# Minibinder substitutions on the β-sheet face of a cupin domain

The binder covers a largely hydrophobic stretch of β-sheet, edged by polar and charged residues, on a cupin type-1 domain-containing protein. The starting design, a 78-residue minibinder, lays its helices 2 and 3 across this surface.

Target sequence: MAMESITDKDKDIPYGIVDLPQVSTPVRHVEKYWGNMTSIFEDGNFTVKRIFMKAGSQSSLEYHVKKREMYFIESGSLKVGVRIGRGTNKSVFLQKGDIFHIDPGLMHMRIAPEDVVIIEVSSRDDDGDSHIVEDGKKYKHIEVDD

Starting design: QDDDDDLWRDLDGLSPRARRFLRQLRQFFYRFLDENDGEDSEEAREFNRSFRRVFRAVLRYLLRHDGDDDDDFFFALR

Folding the sequences together gives this model.
């Protein structure tokens, strides 16, 4: 690194600028009926969020046209309700440490059987790229067994 | 390439699950490169810079939080 020098490590001038200034984004925290979301990082291409959902809660069933998402389960567990084919409801269960990728077009919702913390990495958010299929405050996700 | 390899060298102190998350994050990024035809352009270069910023933000988060319920971060691997 051209900006890191021997003066920074050993006998550096303690008050000199030795690295580029860091730009930090303020943490955004949004309360929701199912829990909350805290932005860890945002730029023009990606968003990283910490999502907390309280036990017994759920989000809406939705899909995105362009947005791609990746979930990492930091603690607890998550049921991801999905709708495929001609309206067939399925579920995927995720435990701590599990990773789930959500491609554009996949109808999905989060269902929290217990308190859960999710790290979501997603591509650029656009207004209007979230298409609500079922309102999470009313909808019950009923699966069809395979 | 060599720059991507440098990002991965300093992961020895992370838990196995944190390392797996960061590797999956790289795969998530590469899906965008494939979808964008991999052309050398300013958009492609900006995506690469964004990935590096995302990676560092996630790494910083994991270093602060992965140790609360589990000491893997601070004792290397179990």
């Amino acid at each position: 690194m051209a900006m890191e020098s021997i003066t920074d490590k050993d006998k550096d001038i303690p008050y000199g600028i030795v690295d580029l200034p860091q730009v930090s984004t303020p943490v955004r925290h949004v309360e929701k009926y199912w829990g909350n979301m805290t932005s860890i990082f945002e730029d023009g291409n990606f968003t990283v969020k910490r999502i907390f959902m309280k036990a017994g809660s759920q989000s809406s069933l939705e899909y995105h046209v362009k947005k791609r998402e990746m979930y990492f389960i930091e603690s607890g567990s998550l049921k991801v309700g999905v709708r495929i084919g001609r309206g067939t409801n399925k579920s995927v269960f995720l435990q701590k440490g599990d990773i789930f990728h959500i491609d554009p077009g996949l109808m999905h919702m989060r269902i929290a059987p217990e308190d859960v913390v999710i790290i979501e990495v997603s591509s650029r958010d656009d207004d209007g790229d979230s298409h609500i299929v079922e309102d999470g405050k009313k909808y019950k996700h009923i699966e069809v067994d395979d | 390439q060599d720059d991507d390899d440098d990002l991965w060298r300093d992961l020895d102190g992370l838990s196995p699950r944190a390392r797996r998350f960061l590797r999956q994050l790289r795969q998530f990024f590469y899906r965008f490169l494939d979808e964008n035809d991999g052309e050398d352009s300013e958009e492609a270069r900006e995506f690469n810079r964004s990935f590096r910023r995302v990676f560092r933000a996630v790494l910083r988060y994991l270093l602060r939080h992965d140790g609360d319920d589990d000491d893997d971060f601070f004792f290397a691997l179990r």

All structures and binding effects described here are computed, and none is measured. Each variant is built on and compared with the reference, the best design up to that point. Substitutions are always in the binder.

## 1. R53V+A57M

In helix 3, R53 and A57 both rest on target F41, and R53 forms a salt bridge with target D43. Relative to the reference, the pair is predicted to weaken the association greatly. No reliable bound structure emerges. Valine cannot keep the salt bridge and methionine may crowd F41, but their effects cannot be separated.

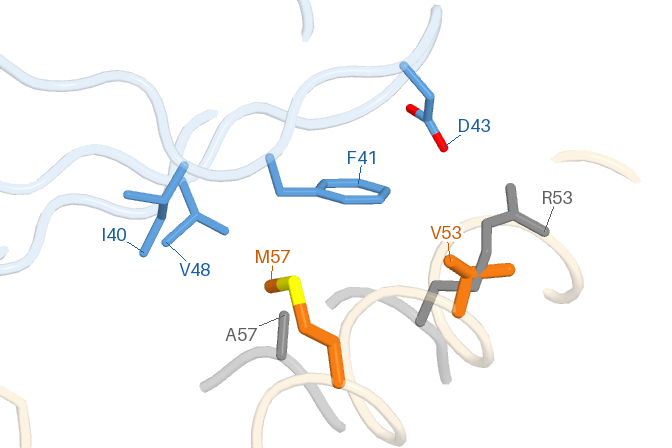
R53V+A57M near target I40, F41, D43 and V48, with old side chains in gray, new ones in orange and target residues in blue. Here and below, any dashes link polar atoms that lie close in one sampled model; only those that persist from model to model count as bonds in the text.

## 2. E35Y+E46L

E35 in helix 2 forms a salt bridge with target R68, while E46 in helix 3 only grazes target N45. With the reference as the baseline, the pair lowers predicted affinity. Y35 finds no lasting partner, L46 still just grazes N45, and binder S50 loses its packing against N45. The missing salt bridge is a plausible cause, though E35Y is not tested alone.

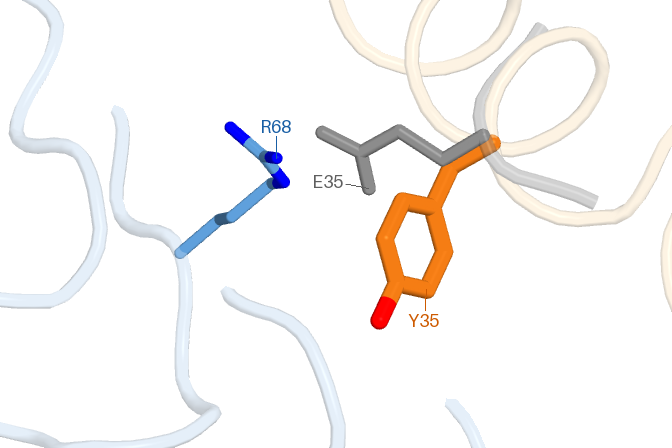
E35Y beside target R68.

## 3. F47M

F47 in helix 3 lies against target N45 and F46. Per the model, F47M boosts affinity, and it is carried forward. Methionine touches the same residues, so the contacts do not explain the gain. A flexible chain may fit this partly polar edge more easily than a rigid ring.

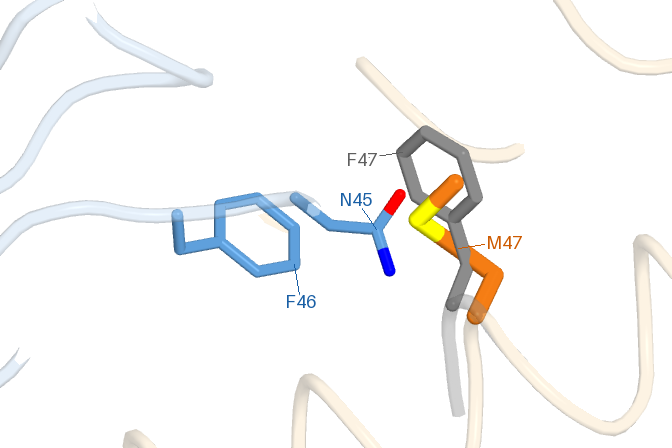
F47M beside target N45 and F46.

## 4. V54A+D71A

V54 in helix 3 touches target F41 and F46, whereas D71 in helix 4 has no persistent target contact. The variant is predicted to be roughly affinity-neutral and is not kept. A54 retains F41 but loses F46, and A71 makes no contact. The binder shifts, bringing its F21 against target I99 and its L25 against target M70, which may offset the loss.

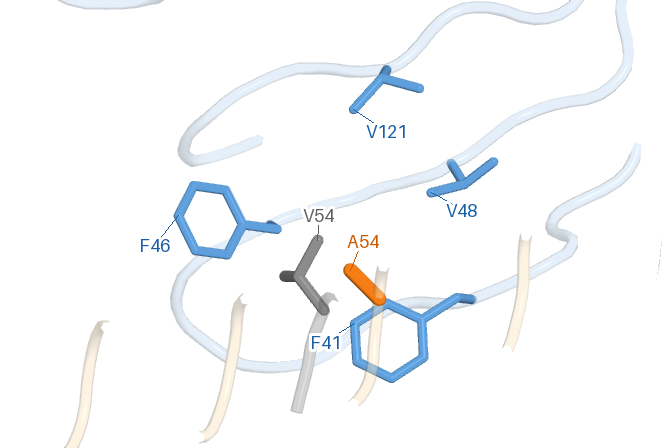
V54A with target F41, F46, V48 and V121.

## 5. R17L+F28Q

In helix 2, R17 touches target K96 and G97 and hydrogen-bonds to the K96 backbone. F28 nestles among target F46, R68, E69, M70, H101, V121 and S122. The pair weakens predicted binding.

L17 keeps only G97, and Q28 only H101, to which it hydrogen-bonds. As the binder shifts, its F21 trades target V121 for I99, and its F32 leaves target F46 and S123. Losing the well-buried ring probably matters, although R17L may contribute.

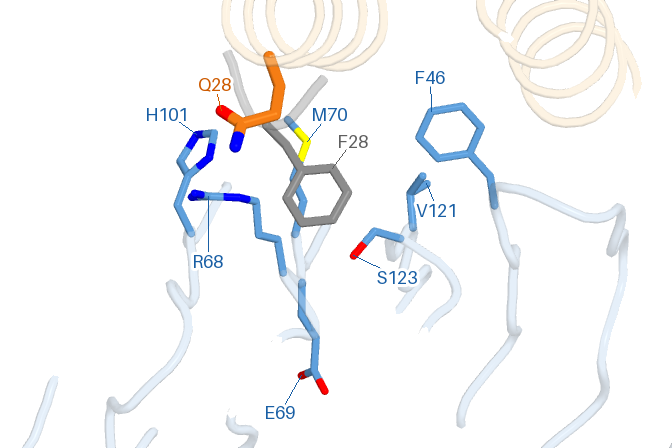
F28Q with target F46, R68, E69, M70, H101, V121 and S123.

## 6. S50D

S50 in helix 3 hydrogen-bonds to target D43 and N45 and sits against N45 and F46. Relative to the reference, S50D severely weakens the modelled association, leaving no credible binding arrangement. Aspartate probably fails because it replaces a small hydrogen-bond donor with a negative charge beside the already negative D43.

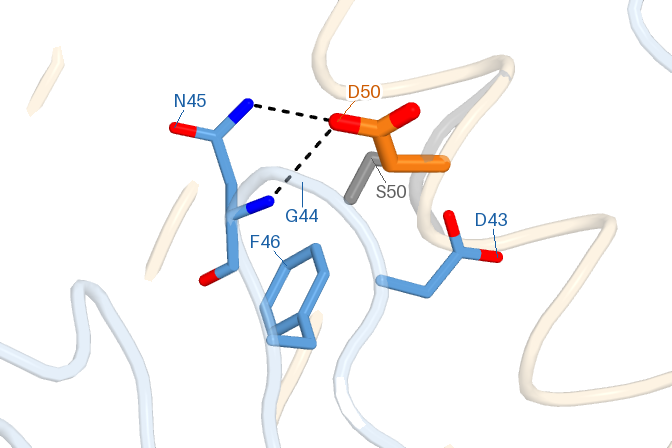
S50D with target D43, G44, N45 and F46.

## 7. Y61A

Y61 in helix 3 contacts target I40, E74 and I119 and hydrogen-bonds to E74. Against the reference baseline, Y61A sharply lowers predicted affinity. The model cannot place the variant reliably. Alanine removes both ring and hydroxyl, which suggests that this site needs the nonpolar cover, the hydrogen bond or both.

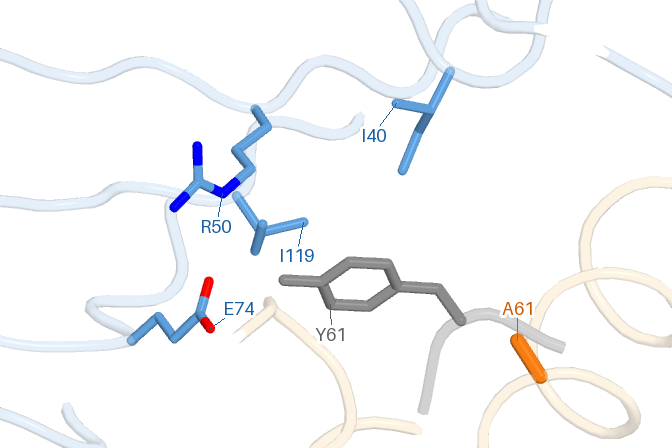
Y61A with target I40, R50, E74 and I119.

## 8. F21Y

F21 in helix 2 sits in a hydrophobic patch formed by target M70, F72, I119 and V121. Per the model, F21Y lowers affinity drastically, and no dependable complex results. The only addition is a hydroxyl, so the patch probably lacks either room or a hydrogen-bond partner for it.

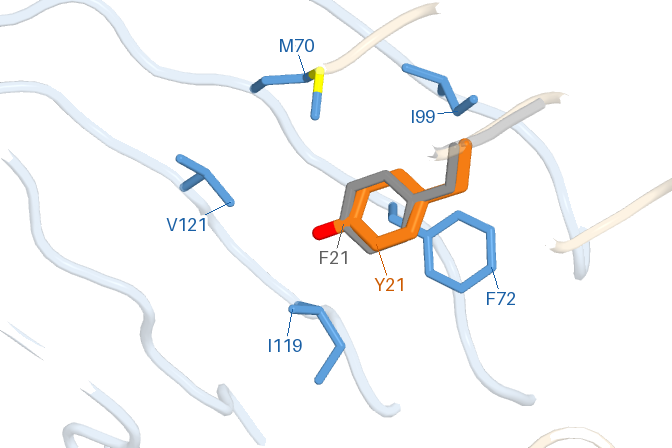
F21Y with target M70, F72, I99, I119 and V121.

## 9. Q24Y

Q24 in helix 2 lies along target M70 and I99 and hydrogen-bonds to target H101. The prediction classes Q24Y as affinity-reducing. Tyrosine keeps only I99, and the binder shifts, with its L25 gaining target M70. The ring apparently cannot match glutamine's combination of slim packing and a well-placed polar tip.

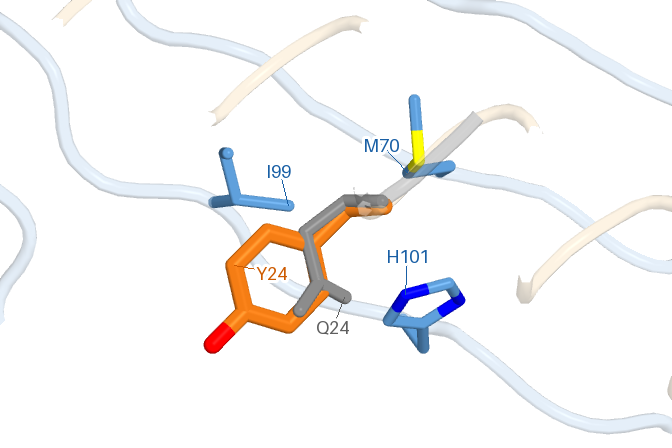
Q24Y with target M70, I99 and H101.

## 10. F21I+Q24L

Binder F21 covers target M70, F72, I119 and V121, while Q24, a helical turn away, touches M70 and I99 and hydrogen-bonds to H101. The pair greatly weakens predicted binding. The variant has no trustworthy placement on the target. Isoleucine may fill the patch poorly and leucine cannot bond to H101, so either or both could be responsible.

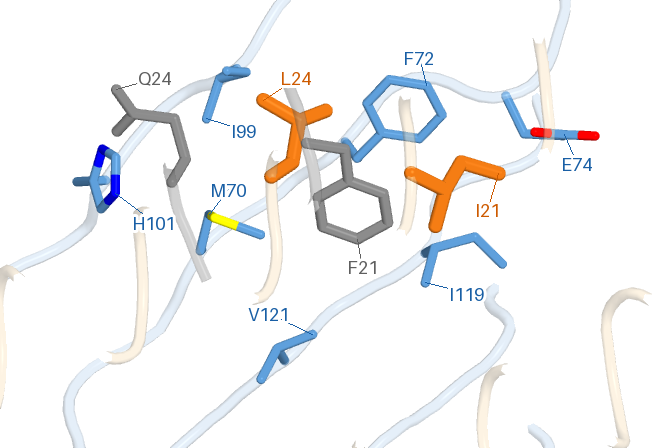
F21I+Q24L with target M70, F72, E74, I99, H101, I119 and V121.

## 11. E43R

Binder E43, in helix 3, has no lasting contact with the target. Relative to the reference, E43R is predicted to strengthen the association, and it joins F47M in the new reference.

R43 has no stable partner here either. The binder shifts: its L25 gains target M70, its R31 loses a salt bridge to target D103 and leans on target R68, and its M47 leaves target N45 and F46. These changes offer no clear explanation, though the charge reversal may suit a target that is acidic overall.

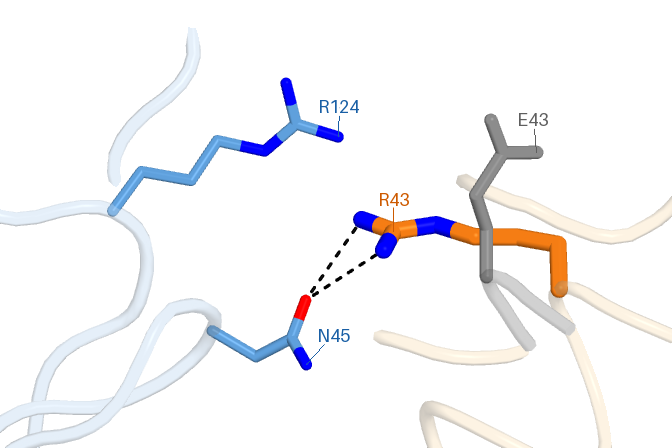
E43R with target N45 and R124.

## 12. R52Q

R52 in helix 3 makes no sustained target contact. R52Q keeps predicted affinity near the reference baseline and is not adopted. The binder shifts, but glutamine also finds no partner, suggesting that this charge contributes little.

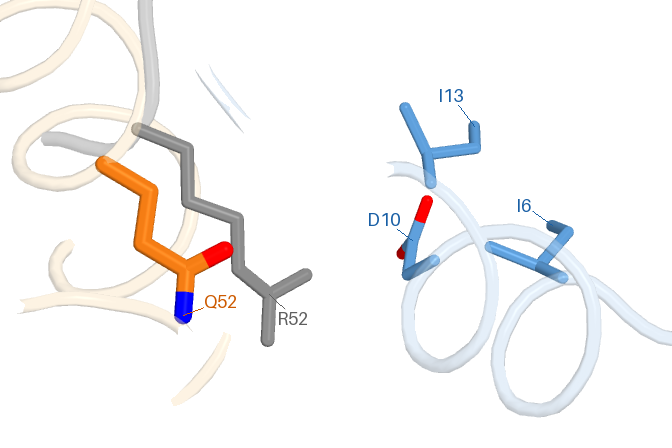
R52Q with target I6, D10 and I13.

## 13. F29R

F29 in helix 2 rests against target F46. Per the model, F29R lowers affinity. Arginine makes no lasting contact, although binder M47 regains target N45 and F46, and binder F51 gains F46. These additions apparently do not make up for replacing an aromatic partner of F46 with a charged chain.

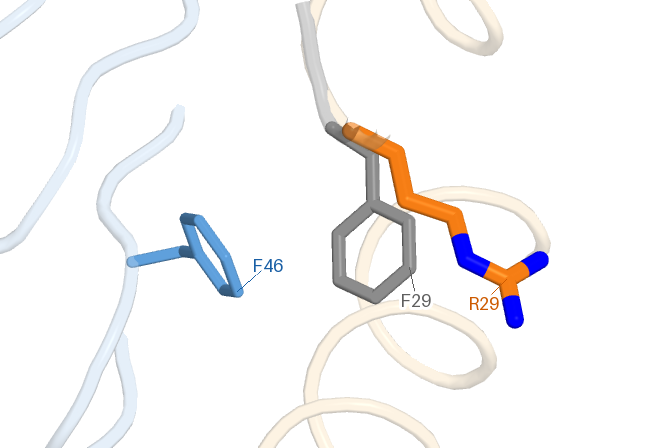
F29R beside target F46.

## 14. V54E+V58M

In helix 3, V54 touches target F41 and F46, and V58 touches target V48. The pair is predicted to be strongly affinity-reducing, with no convincing bound arrangement. Since alanine is tolerated at position 54 in variant 4, losing valine is unlikely to be the whole cause. Burying a charge near target D43, crowding by methionine, or both may be responsible.

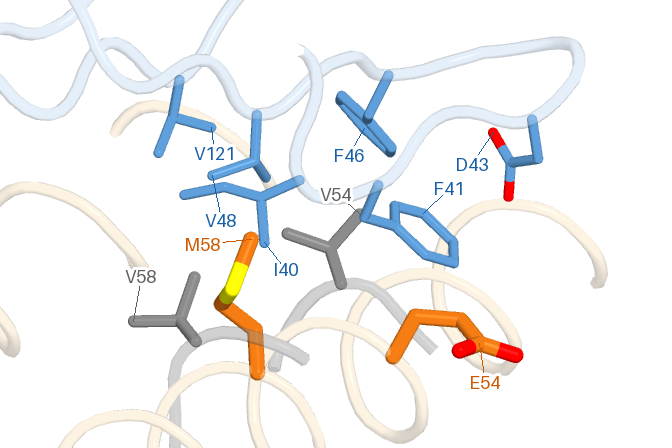
V54E+V58M laid onto the earlier design's pose, with target I40, F41, D43, F46, V48 and V121.

## 15. L25W

L25 in helix 2 contacts target M70 and V121. L25W leaves predicted binding essentially unchanged and is not retained.

Tryptophan keeps V121 and exchanges M70 for target V48 as the binder shifts. Binder F51, V54 and V58 gain target F46, D43 and F41, respectively, while binder R17 loses G97 and binder R53 and V54 lose F41. The larger ring seems to be accommodated through offsetting gains and losses.

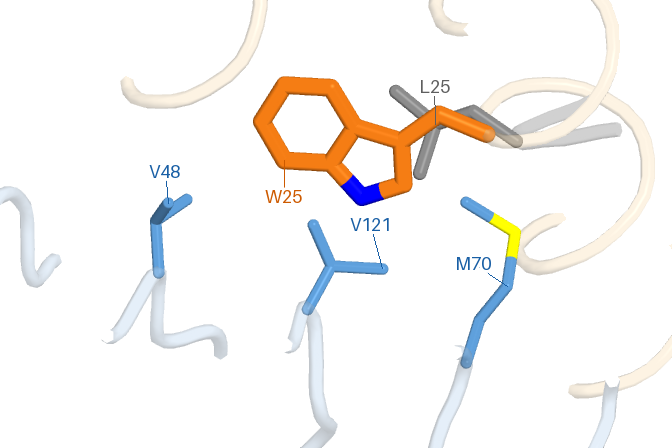
L25W with target V48, M70 and V121.

## 16. R20Y+F29W

In helix 2 of the reference, R20 only brushes target G97 and I99, and F29 lies against target F46. Relative to the reference, the pair strengthens the modelled association and is carried forward.

Y20 settles against I99 and W29 keeps F46, while binder F21 gains I99 and binder F51 gains F46. Broader hydrophobic cover of these target residues probably helps, but neither substitution can be credited alone.

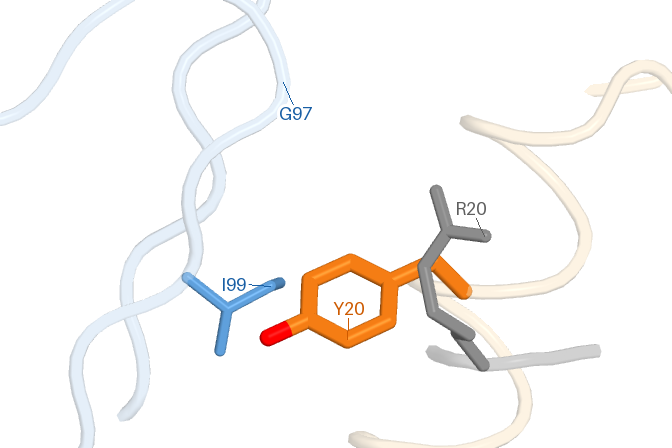
R20Y beside target G97 and I99.

## The final design

The best design overall is variant 16, which carries R20Y+F29W+E43R+F47M. It is predicted to bind far better than the starting design, and its interface is modelled with confidence. In this complex, binder R43 hydrogen-bonds to target N45, and binder R45 forms a salt bridge with target D8.

Final sequence: QDDDDDLWRDLDGLSPRARYFLRQLRQFWYRFLDENDGEDSERAREMNRSFRRVFRAVLRYLLRHDGDDDDDFFFALR

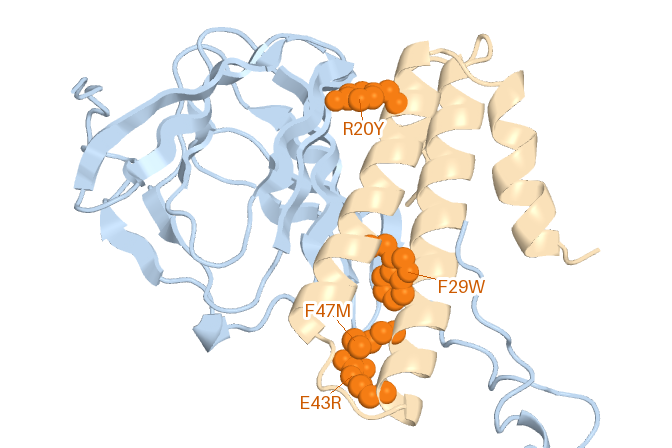
The whole final complex, with the target in pale blue, the binder in pale orange and side chains that differ from the start as orange spheres.

## What this target wants from a binder

The predictions favor hydrophobic cover of the sheet. Binder position 21 suits phenylalanine over target M70, F72, I119 and V121, and position 61 suits tyrosine, which reaches target I40 and I119 and bonds to E74. Aromatic rings at binder positions 28, 29 and 32 surround target F46. Tyrosine at 20, against target I99, is favored together with tryptophan at 29. Position 25 accepts leucine or tryptophan, while the small nonpolar residues at 54, 57 and 58 suit the surface around target F41 and V48.

At the rim, the predictions favor matched polar groups: binder Q24 with target H101, and binder S50 with target D43. The salt bridges from binder R53 to target D43 and from binder E35 to target R68 seem worth keeping, though both are removed only in paired substitutions. Methionine is preferred to phenylalanine at binder position 47, and arginine to glutamate at 43, for reasons the contacts leave unclear.

The modelled results argue against adding a hydroxyl at binder position 21, placing tyrosine at 24 or arginine at 29, truncating Y61, or bringing an acidic side chain close to target D43.